Nanobody against a winged helix response regulator: the interface, residue by residue

The target is a two-component transcriptional regulator of the winged helix family, a class of proteins that typically bind DNA. The binder is a nanobody of 125 residues. Both chains are numbered sequentially from their first residue.

Target sequence: MSNKTTILLAEDEPALGQIIKESLETRNFNVLLCENGEIALETYNLQKPELLVLDVMMPKKDGFTLAKEIRETDNEIPIIFLTAKSQTQDVVEGFHIGGNDYLKKPFSIEELIVRINNLLKRTKTQKASEIINLANYSFNFPKQLLQFKDQEPQQLTHREAHLLFHLAKNRNKVLDRSLILNKLWGSDDFFNGRSMDVFITKLRKKLKQDETIQIINVRGFGYKLIC
Starting nanobody: QVQLVESGGGSVQAGGSLRLSCAASGSVSDFDAVGWFRQAPGKEREGVAALYIILDDTYYANSVKGRFTVSLDNAKNTVYLQMNSLKPEDTALYYCAAIDLDKPPLSPGGYFAYWGQGTQVTVSA

Predicted structure:
């Protein structure tokens, strides 16, 4: 298979779509040109592109609607909107839908390429730098996935993942109870005082497959992850 | 979706005892914690007692420690609050709550909880 990055381009103006496609292809991208939002959604599901360039104004299904539907199942694929809309509220709406960048027409192809490359760099760097190894476990913090050896990864809840992250980054050191409660729960109030203990118990169960991993209670101070 | 129904409230003289019950329509063991809150007239709702299910442990407000006991009957799916040595300042509307610590709270420092309608406890001097 080619190592070229696949971009889905949804643009209903044939001349503009072809110019963008050809320009991106000279820069070593593979471009899936779609003439409307319905074709773009189908192509996204079948072809698994790595970045979306979406014209906002398209027949059948507009770019914002397309992005909303894709974000129901994919929160990570980078999206750049192309639009004639220039109102501040329209830009804010695009980012609330889950767009990563916004480019006003008319635009230079060079500007689009720079924005594409910047978004692709962030995604690659983030993925590579965010796997934390804990003995025989691999912990993907951004995705909240915990994997033992080659078994299927298991999904962690938000608080499980954030607690494990802080324990792992401070492994073999006592993690202060009050500091973490204020970071994760916003206070050290009536129920939040024992919430950490609940999630420690949940994490101990999920880490049981590796007997070298222990989370110990340092009475009066907090918890320590030993690897 | 769970429904909580409190019972056992009423009037009692200072020094007396009451036992509140909270019947749940679903399994309470599916929650992280169950507990009791109260709200006196003109005051904010405050936590009274909690049972942390997975820890099998309890927590009490300082104002009731030693006098109140929270417990769970798994077979009846019912949470109890035994209140002894009652004082006039214990007069309040008492609420049962089932708490999911993983869900976002409705306010900073709060909890996501299913609430009962409350049962009145009145302690006369």
């Amino acid at each position: 298979m080619s190592n070229k990055t696949t971009i889905l381009l949804a643009e209903d103006e044939p001349a503009l779509g072809q110019i963008i496609k050809e320009s991106l292809e000279t820069r070593n991208f593979n471009v899936l040109l779609c003439e409307n939002g319905e074709i773009a959604l189908e192509t996204y599901n079948l072809q698994k592109p790595e970045l979306l360039v979406l014209d906002v104004m398209m027949p059948k299904k507009d770019g914002f609607t397309l992005a909303k539907e894709i974000r129901e199942t994919d929160n990570e694929i980078p999206i750049i909107f192309l639009t004639a809309k220039s109102q501040t509220q329209d830009v804010v709406e695009g980012f609330h839908i889950g767009g990563n960048d916004y480019l006003k027409k008319p635009f230079s192809i060079e500007e689009l390429i720079v924005r594409i490359n910047n978004l692709l760099k962030r995604t690659k760097t983030q993925k590579a730098s965010e796997i934390i190894n804990l003995a025989n476990y691999s912990f993907n913090f951004p995705k909240q996935l915990l994997q033992f050896k080659d078994q299927e990864p298991q999904q962690l809840t938000h608080r499980e993942a954030h607690l494990l992250f802080h324990l792992a980054k401070n492994r073999n050191k006592v993690l202060d109870r009050s500091l973490i409660l204020n970071k994760l729960w916003g206070s050290d109030d009536f129920f939040n005082g024992r919430s950490m203990d609940v999630f420690i118990t949940k994490l101990r169960k999920k880490l049981k497959q590796d007997e070298t991993i222990q989370i110990i209670n340092v009475r009066g101070f907090g918890y320590k992850l030993i690897c | 979706q769970v429904q909580l129904v409190e019972s056992g409230g009423g009037s009692v003289q200072a020094g007396g005892s009451l036992r509140l019950s909270c019947a749940a329509s679903g399994s309470v063991s599916d929650f992280d914690a169950v507990g009791w809150f109260r709200q006196a007239p003109g005051k904010e709702r405050e936590g009274v007692a909690a049972l942390y299910i997975i820890l099998d442990d309890t927590y009490y407000a300082n104002s009731v420690k030693g006098r109140f006991t929270v417990s769970l009957d798994n077979a009846k799916n019912t949470v109890y609050l035994q209140m002894n040595s009652l004082k006039p300042e214990d007069t309040a509307l008492y609420y049962c709550a089932a708490i999911d610590l993983d869900k976002p709270p409705l306010s900073p420092g709060g909890y996501f909880a299913y609430w009962g309608q409350g049962t009145q406890v009145t302690v006369s001097a």

The starting design sits on a mostly helical surface of the target. Tyr52 and Ala50 in CDR2, Ala33 in CDR1, Phe37 in the framework, and Ile99 and Tyr111 in CDR3 gather around target Phe191, with Tyr59 on neighboring Phe190. Binder Asp57 forms a salt bridge with target Arg194. Ile54, Leu55 and Leu101 cover a patch that includes target Val198, while binder Asp32 and Asp102 both pair with target Lys202. The target therefore offers greasy, aromatic and positively charged features side by side.

The structures are modelled, and every effect on binding comes from computer scoring of the interface, not from a lab measurement. Each variant is compared with the baseline, meaning the best design so far.

1. The first variant combines two CDR2 replacements, threonine 58 to serine and tyrosine 59 to aspartate. It is predicted to bind better than the starting design and becomes the new baseline. Residue 58 grazes target Arg194 before and after. Tyr59 packs on target Phe190, whereas Asp59 makes only light contact with Phe190 and Arg194, and Ala33 loses its packing on Phe191. On contacts alone this looks like a loss. A negative charge near Arg194 may compensate, but the pair was modelled together, so neither replacement can claim the gain.

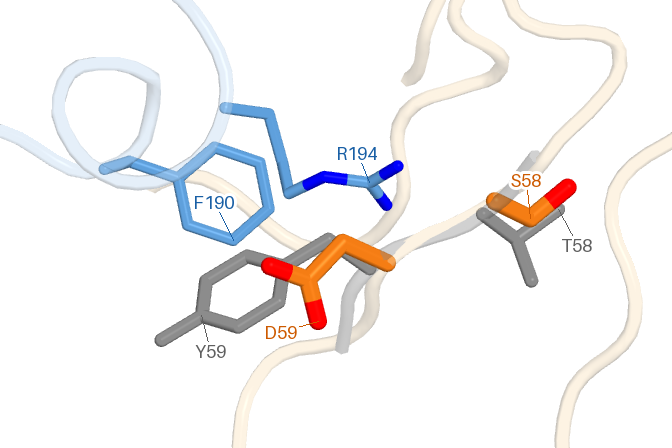
Close-up of tyrosine 59 to aspartate and threonine 58 to serine, with the old side chains in gray, the new ones in orange and target residues Phe190 and Arg194 in blue. Dashes in these pictures mark polar contacts in a single prediction; the description keeps to bonds found in a majority of the models.

2. Next comes aspartate 102 to valine, in CDR3. This variant is predicted to impair binding severely, so the baseline stays. Asp102 has a salt bridge with target Lys202 and a hydrogen bond to Thr157, and it packs on Thr157 and Phe199, although target Glu160 is an unfavorable like charge nearby. The model finds no reliable placement for the valine variant. The likely reason is that valine has no charge to offer Lys202.

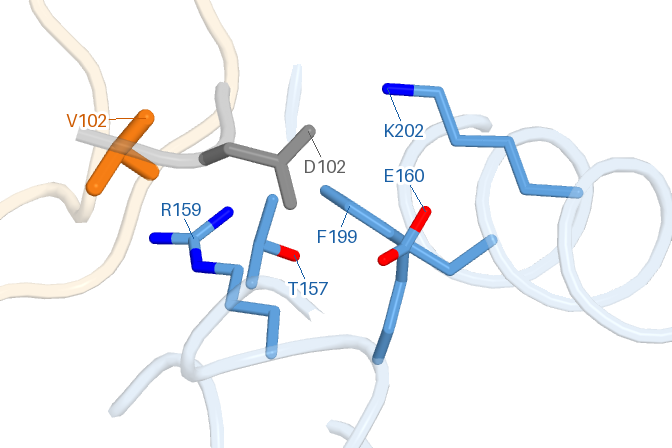
Close-up of aspartate 102 to valine, with target residues Thr157, Arg159, Glu160, Phe199 and Lys202.

3. This variant pairs aspartate 57 to glutamate in CDR2 with leucine 101 to phenylalanine in CDR3. It is predicted to bind worse, and the baseline is unchanged. Glu57 keeps the salt bridge with target Arg194 but not the packing against it. Phe101 keeps the contacts of Leu101 with Ser195, Val198 and Phe199, along with its backbone hydrogen bond to Arg159, and adds Phe191. Elsewhere, Tyr111 loses a hydrogen bond to the backbone of Phe191, while Tyr52 gains one to the backbone of Phe190. These mixed changes don't clearly explain the drop, nor do they show which replacement causes it.

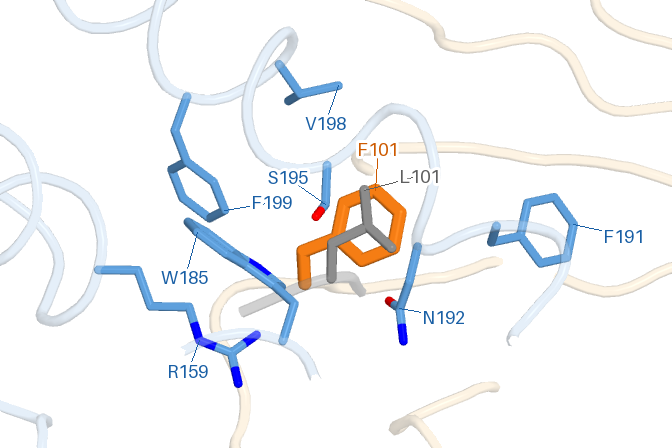
Close-up of leucine 101 to phenylalanine, the old binder laid onto the new pose, with target residues Arg159, Trp185, Phe191, Asn192, Ser195, Val198 and Phe199.

4. Here tyrosine 52 to histidine and aspartate 57 to tyrosine, both in CDR2, are made together. The pair is predicted to impair binding severely, and the baseline holds. Tyr52 packs on target Phe191 and Arg194, and Asp57 has its salt bridge with the same arginine. No trustworthy pose emerges for the variant, so its new contacts can't be read. Losing the negative charge of Asp57 beside Arg194 probably hurts, but the share due to His52 is unknown.

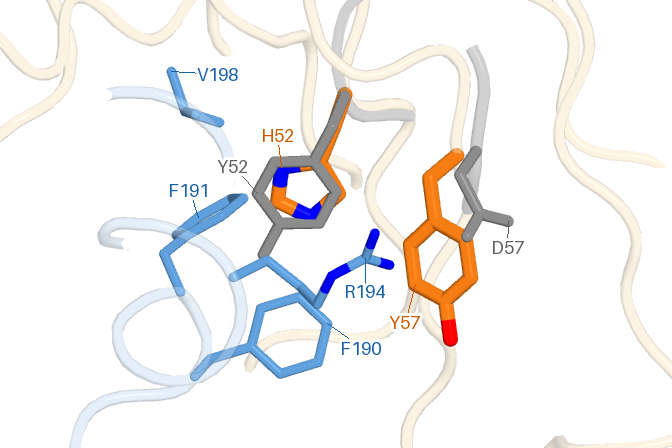
Close-up of tyrosine 52 to histidine and aspartate 57 to tyrosine, the variant laid onto the earlier design's pose, with target residues Phe190, Phe191, Arg194 and Val198.

5. Glycine 109 to asparagine, in CDR3, is a single replacement. It is predicted to leave binding about the same, and the baseline stays in place. Gly109 only brushes target Asp189, and Asn109 has no lasting contact with the target. With so little at stake at this spot, a near-neutral result is unsurprising.

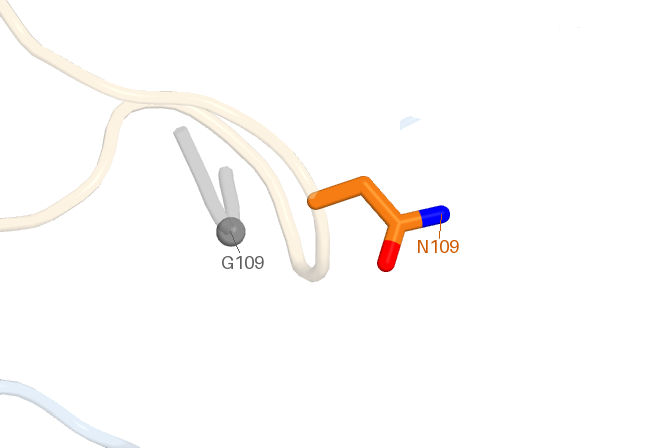
Close-up of glycine 109 to asparagine, the old binder laid onto the new pose, with no target residue close enough to be drawn.

6. Leucine 101 to serine returns to the middle of CDR3. The variant is predicted to bind far worse, so the baseline carries on. Leu101 packs on target Ser195, Val198 and Phe199, and its backbone hydrogen bonds to Arg159. The serine variant can't be placed with any confidence. Serine is small and polar, so it probably can't replace the greasy contact with Val198 and Phe199.

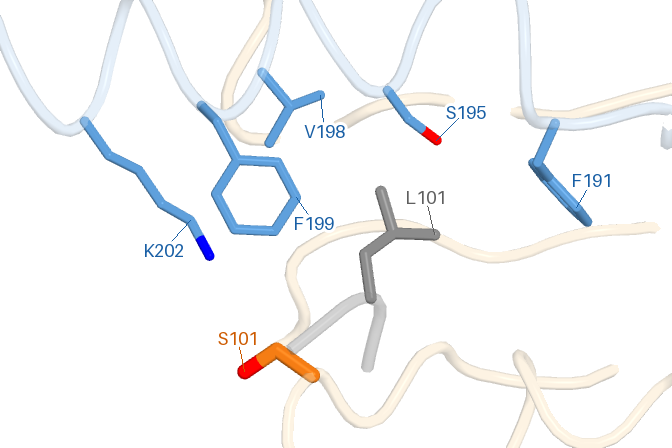
Close-up of leucine 101 to serine, the variant laid onto the earlier design's pose, with target residues Phe191, Ser195, Val198, Phe199 and Lys202.

7. This variant joins aspartate 32 to phenylalanine in CDR1 with aspartate 102 to tyrosine in CDR3. Binding is predicted to be far worse, and the baseline is kept. Both aspartates form salt bridges with target Lys202, and Asp102 also hydrogen bonds to Thr157. The modelled pose of the variant is too uncertain to show what replaces them. Removing both negative charges near Lys202 is a plausible cause, though the two losses can't be weighed separately.

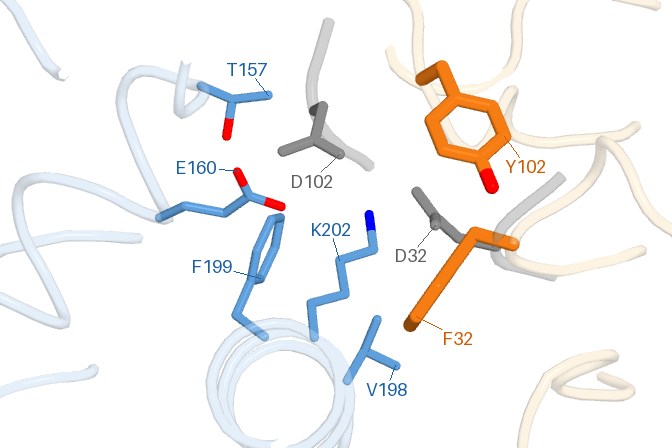
Close-up of aspartate 102 to tyrosine and aspartate 32 to phenylalanine, the variant laid onto the earlier design's pose, with target residues Thr157, Glu160, Val198, Phe199 and Lys202.

8. Two CDR2 positions change at once, alanine 50 to phenylalanine and leucine 55 to tryptophan. The result is predicted to impair binding severely, leaving the baseline as it was. Ala50 packs on target Phe191, and Leu55 on Arg194, Asp197 and Val198. No dependable pose is found for the variant. Both new side chains are much larger, so crowding is a reasonable guess, but either could be responsible.

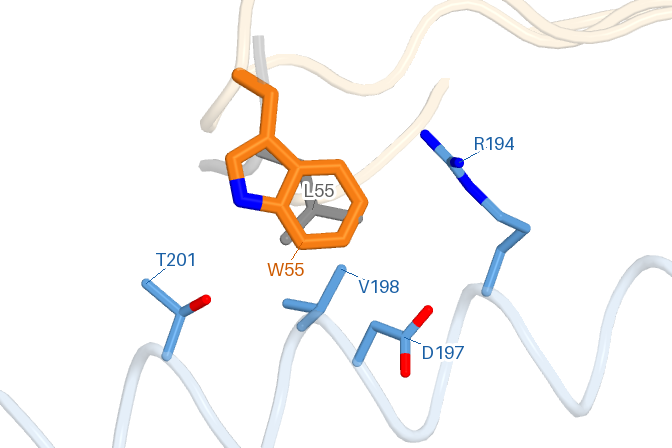
Close-up of leucine 55 to tryptophan, with target residues Arg194, Asp197, Val198 and Thr201.

9. Tyrosine 52 to phenylalanine, in CDR2, removes just a hydroxyl group. It is predicted to improve binding and becomes the new baseline. Tyr52 packs on target Phe191 and Arg194; Phe52 keeps both and adds Val198. Ala33 regains Phe191, and Asp59 now packs on Phe190 and Arg194. Against that, Leu55 loses Arg194, Leu101 its backbone hydrogen bond to Arg159, and Asp102 its hydrogen bond to Thr157. The less polar ring probably suits these greasy neighbors better.

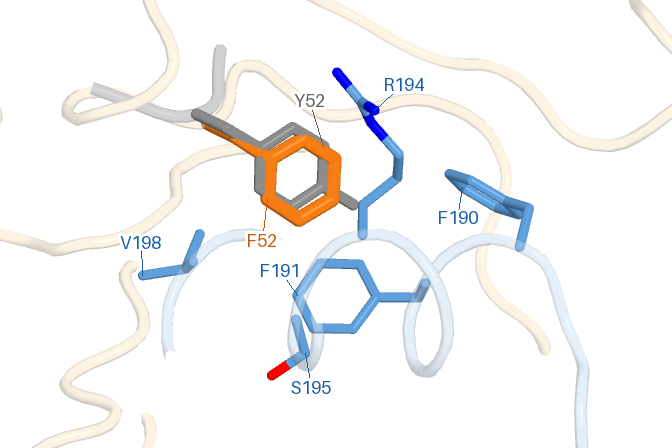
Close-up of tyrosine 52 to phenylalanine, with target residues Phe190, Phe191, Arg194, Ser195 and Val198.

10. Leucine 55 to isoleucine in CDR2 is combined with tyrosine 111 to methionine in CDR3. This variant is predicted to bind worse, and the baseline remains. Ile55 keeps the packing on target Asp197 and Val198. Tyr111 hydrogen bonds to Trp185 and Asn192 and packs on Trp185, Phe191 and Ser195, whereas Met111 keeps only Phe191. The pose also shifts: Asp57 gains packing on Arg194 and Leu101 on Phe191, while the backbone of Gly110 loses its hydrogen bond to Arg159. Methionine's lack of a hydroxyl may matter, but the pairing leaves that unproven.

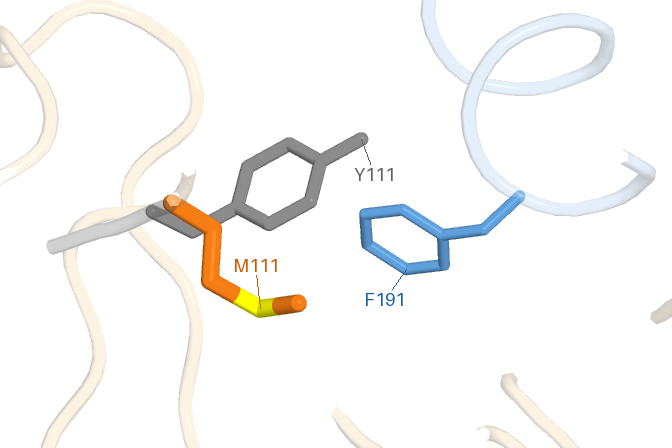
Close-up of tyrosine 111 to methionine, the old binder laid onto the new pose, with target residue Phe191.

11. Leucine 55 to tryptophan appears again, now with glycine 109 to tryptophan. The variant is predicted to bind far worse, so the baseline doesn't move. Trp55 keeps target Asp197 and Val198 and adds Arg194. Trp109 packs on Leu184, Trp185 and Gly186, where Gly109 only touches Arg159 and Trp185 lightly. Contacts increase at both sites, so they don't explain the result.

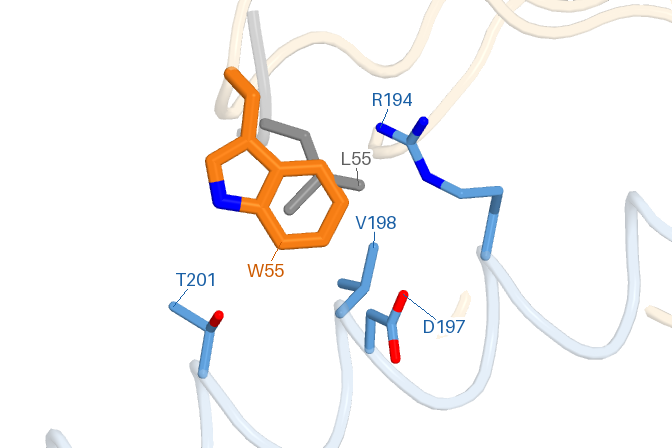
Close-up of leucine 55 to tryptophan, the old binder laid onto the new pose, with target residues Arg194, Asp197, Val198 and Thr201.

12. Tyrosine 111 to arginine tests this CDR3 position on its own. It is predicted to impair binding, and the baseline stands. Arg111 gains a salt bridge with target Asp189 but gives up the tyrosine's hydrogen bonds to Trp185 and Asn192 and its packing on Trp185, Phe191 and Ser195. Asp102 and Phe112 pick up some contacts, while Asp59 loses its salt bridge with Arg194, Ala61 its packing on Phe190, and Gly110 its backbone hydrogen bond to Arg159. One new charge pair apparently doesn't repay the loss of the aromatic ring and its hydroxyl.

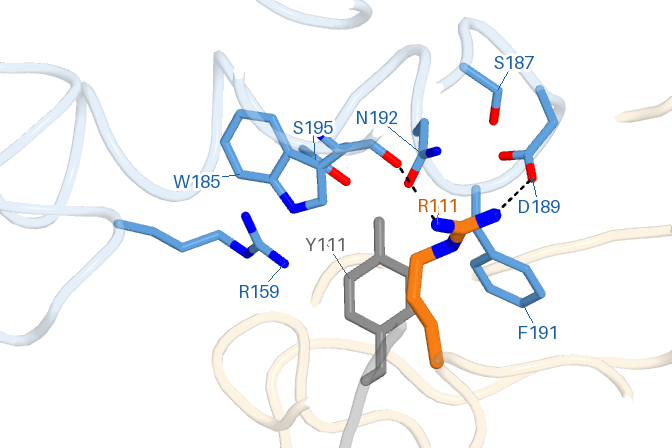
Close-up of tyrosine 111 to arginine, with target residues Arg159, Trp185, Ser187, Asp189, Phe191, Asn192 and Ser195.

13. In this variant alanine 50 to valine accompanies leucine 55 to tryptophan. It is predicted to impair binding severely, and the baseline is retained. Ala50 packs on target Phe191 and Leu55 on Asp197 and Val198, but the variant has no pose solid enough to compare. Added bulk in CDR2 may again be the problem, without showing which side chain matters more.

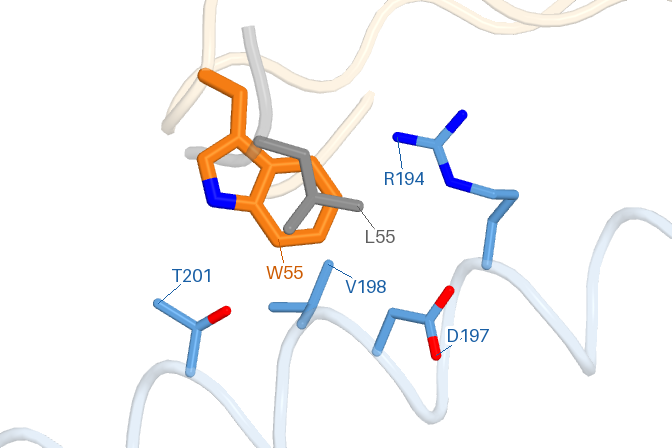
Close-up of leucine 55 to tryptophan, with target residues Arg194, Asp197, Val198 and Thr201.

14. Isoleucine 54 to tyrosine in CDR2 is paired with tyrosine 111 to isoleucine in CDR3. Predicted binding is worse, and the baseline is not replaced. Tyr54 keeps target Val198 and Thr201, then adds packing on Lys202 and Lys205 and a hydrogen bond to Lys205. Ile111 holds only Phe191 and loses the tyrosine's other contacts. Leu101 gains Phe191, but the Gly110 backbone hydrogen bond to Arg159 disappears. The losses around residue 111 may outweigh the gains at 54, though the pair can't settle it.

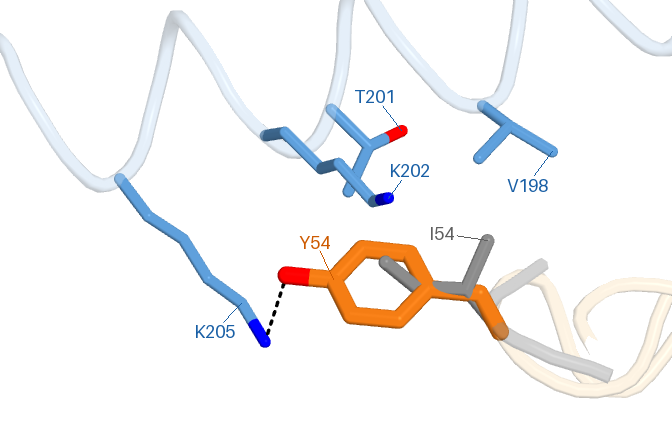
Close-up of isoleucine 54 to tyrosine, the old binder laid onto the new pose, with target residues Val198, Thr201, Lys202 and Lys205.

15. Leucine 101 to methionine is another single replacement in CDR3. It is predicted to bind far better and becomes the new baseline. Leu101 packs on target Ser195, Val198 and Phe199; Met101 keeps all three and adds Phe191. Methionine stays nonpolar but is longer and more flexible, which probably helps it reach across this greasy patch.

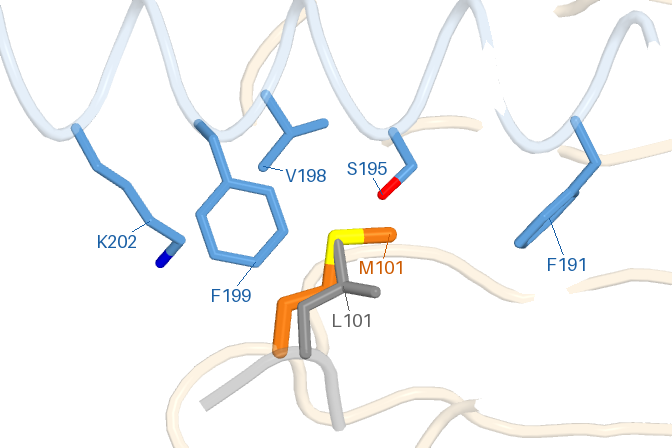
Close-up of leucine 101 to methionine, with target residues Phe191, Ser195, Val198, Phe199 and Lys202.

16. Aspartate 59 to glutamate keeps the negative charge in CDR2 and lengthens the side chain. It is predicted to bind worse, and the baseline remains in force. Asp59 packs on target Phe190 and Arg194 and has a salt bridge with Arg194. Glu59 keeps the packing but not the salt bridge, so the shorter acid seems to suit this spot better.

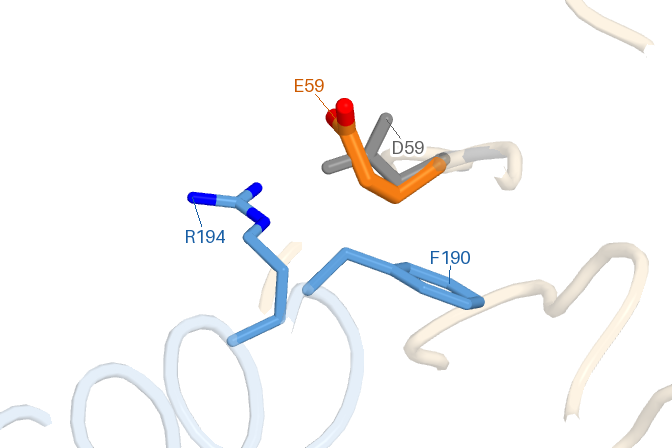
Close-up of aspartate 59 to glutamate, the old binder laid onto the new pose, with target residues Phe190 and Arg194.

The best design overall is the variant from paragraph 15, which carries serine 58, aspartate 59, phenylalanine 52 and methionine 101. It is predicted to bind far better than the starting nanobody.

Final nanobody: QVQLVESGGGSVQAGGSLRLSCAASGSVSDFDAVGWFRQAPGKEREGVAALFIILDDSDYANSVKGRFTVSLDNAKNTVYLQMNSLKPEDTALYYCAAIDMDKPPLSPGGYFAYWGQGTQVTVSA

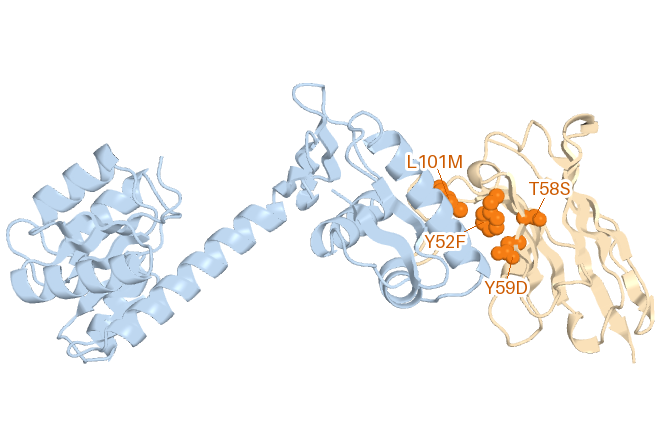
The whole final complex, with the target in pale blue, the binder in pale orange and the side chains that differ from the start as orange spheres.

What does this target want from a binder? The predictions favor a nonpolar center with acids around it. Position 52 does best with phenylalanine, against target Phe190, Phe191 and Arg194. Position 101 needs a nonpolar side chain, and flexible methionine is favored over leucine, while serine is strongly disfavored.

Acids belong opposite the target's positive charges. Asp102 faces Lys202, and its loss alone is costly; Asp32 likely helps there, though it was only replaced together with Asp102. Asp57 and Asp59 face Arg194. At 59, glutamate is a poorer substitute; at 57, both replacements came in pairs, so keeping aspartate is the cautious choice.

Tyr111 is worth keeping for its mix of ring packing and hydrogen bonding. Arginine is worse there on its own, and methionine and isoleucine appear only in weaker pairs. Avoid tryptophan at 55: every variant carrying it is predicted to be far worse, although always with a second replacement. Enlarging Ala50 is also suspect, but was never tested apart from Trp55. Position 109 tolerates asparagine without gaining from it. Finally, extra contacts alone are a poor guide, since some variants gain them and are still predicted to bind worse.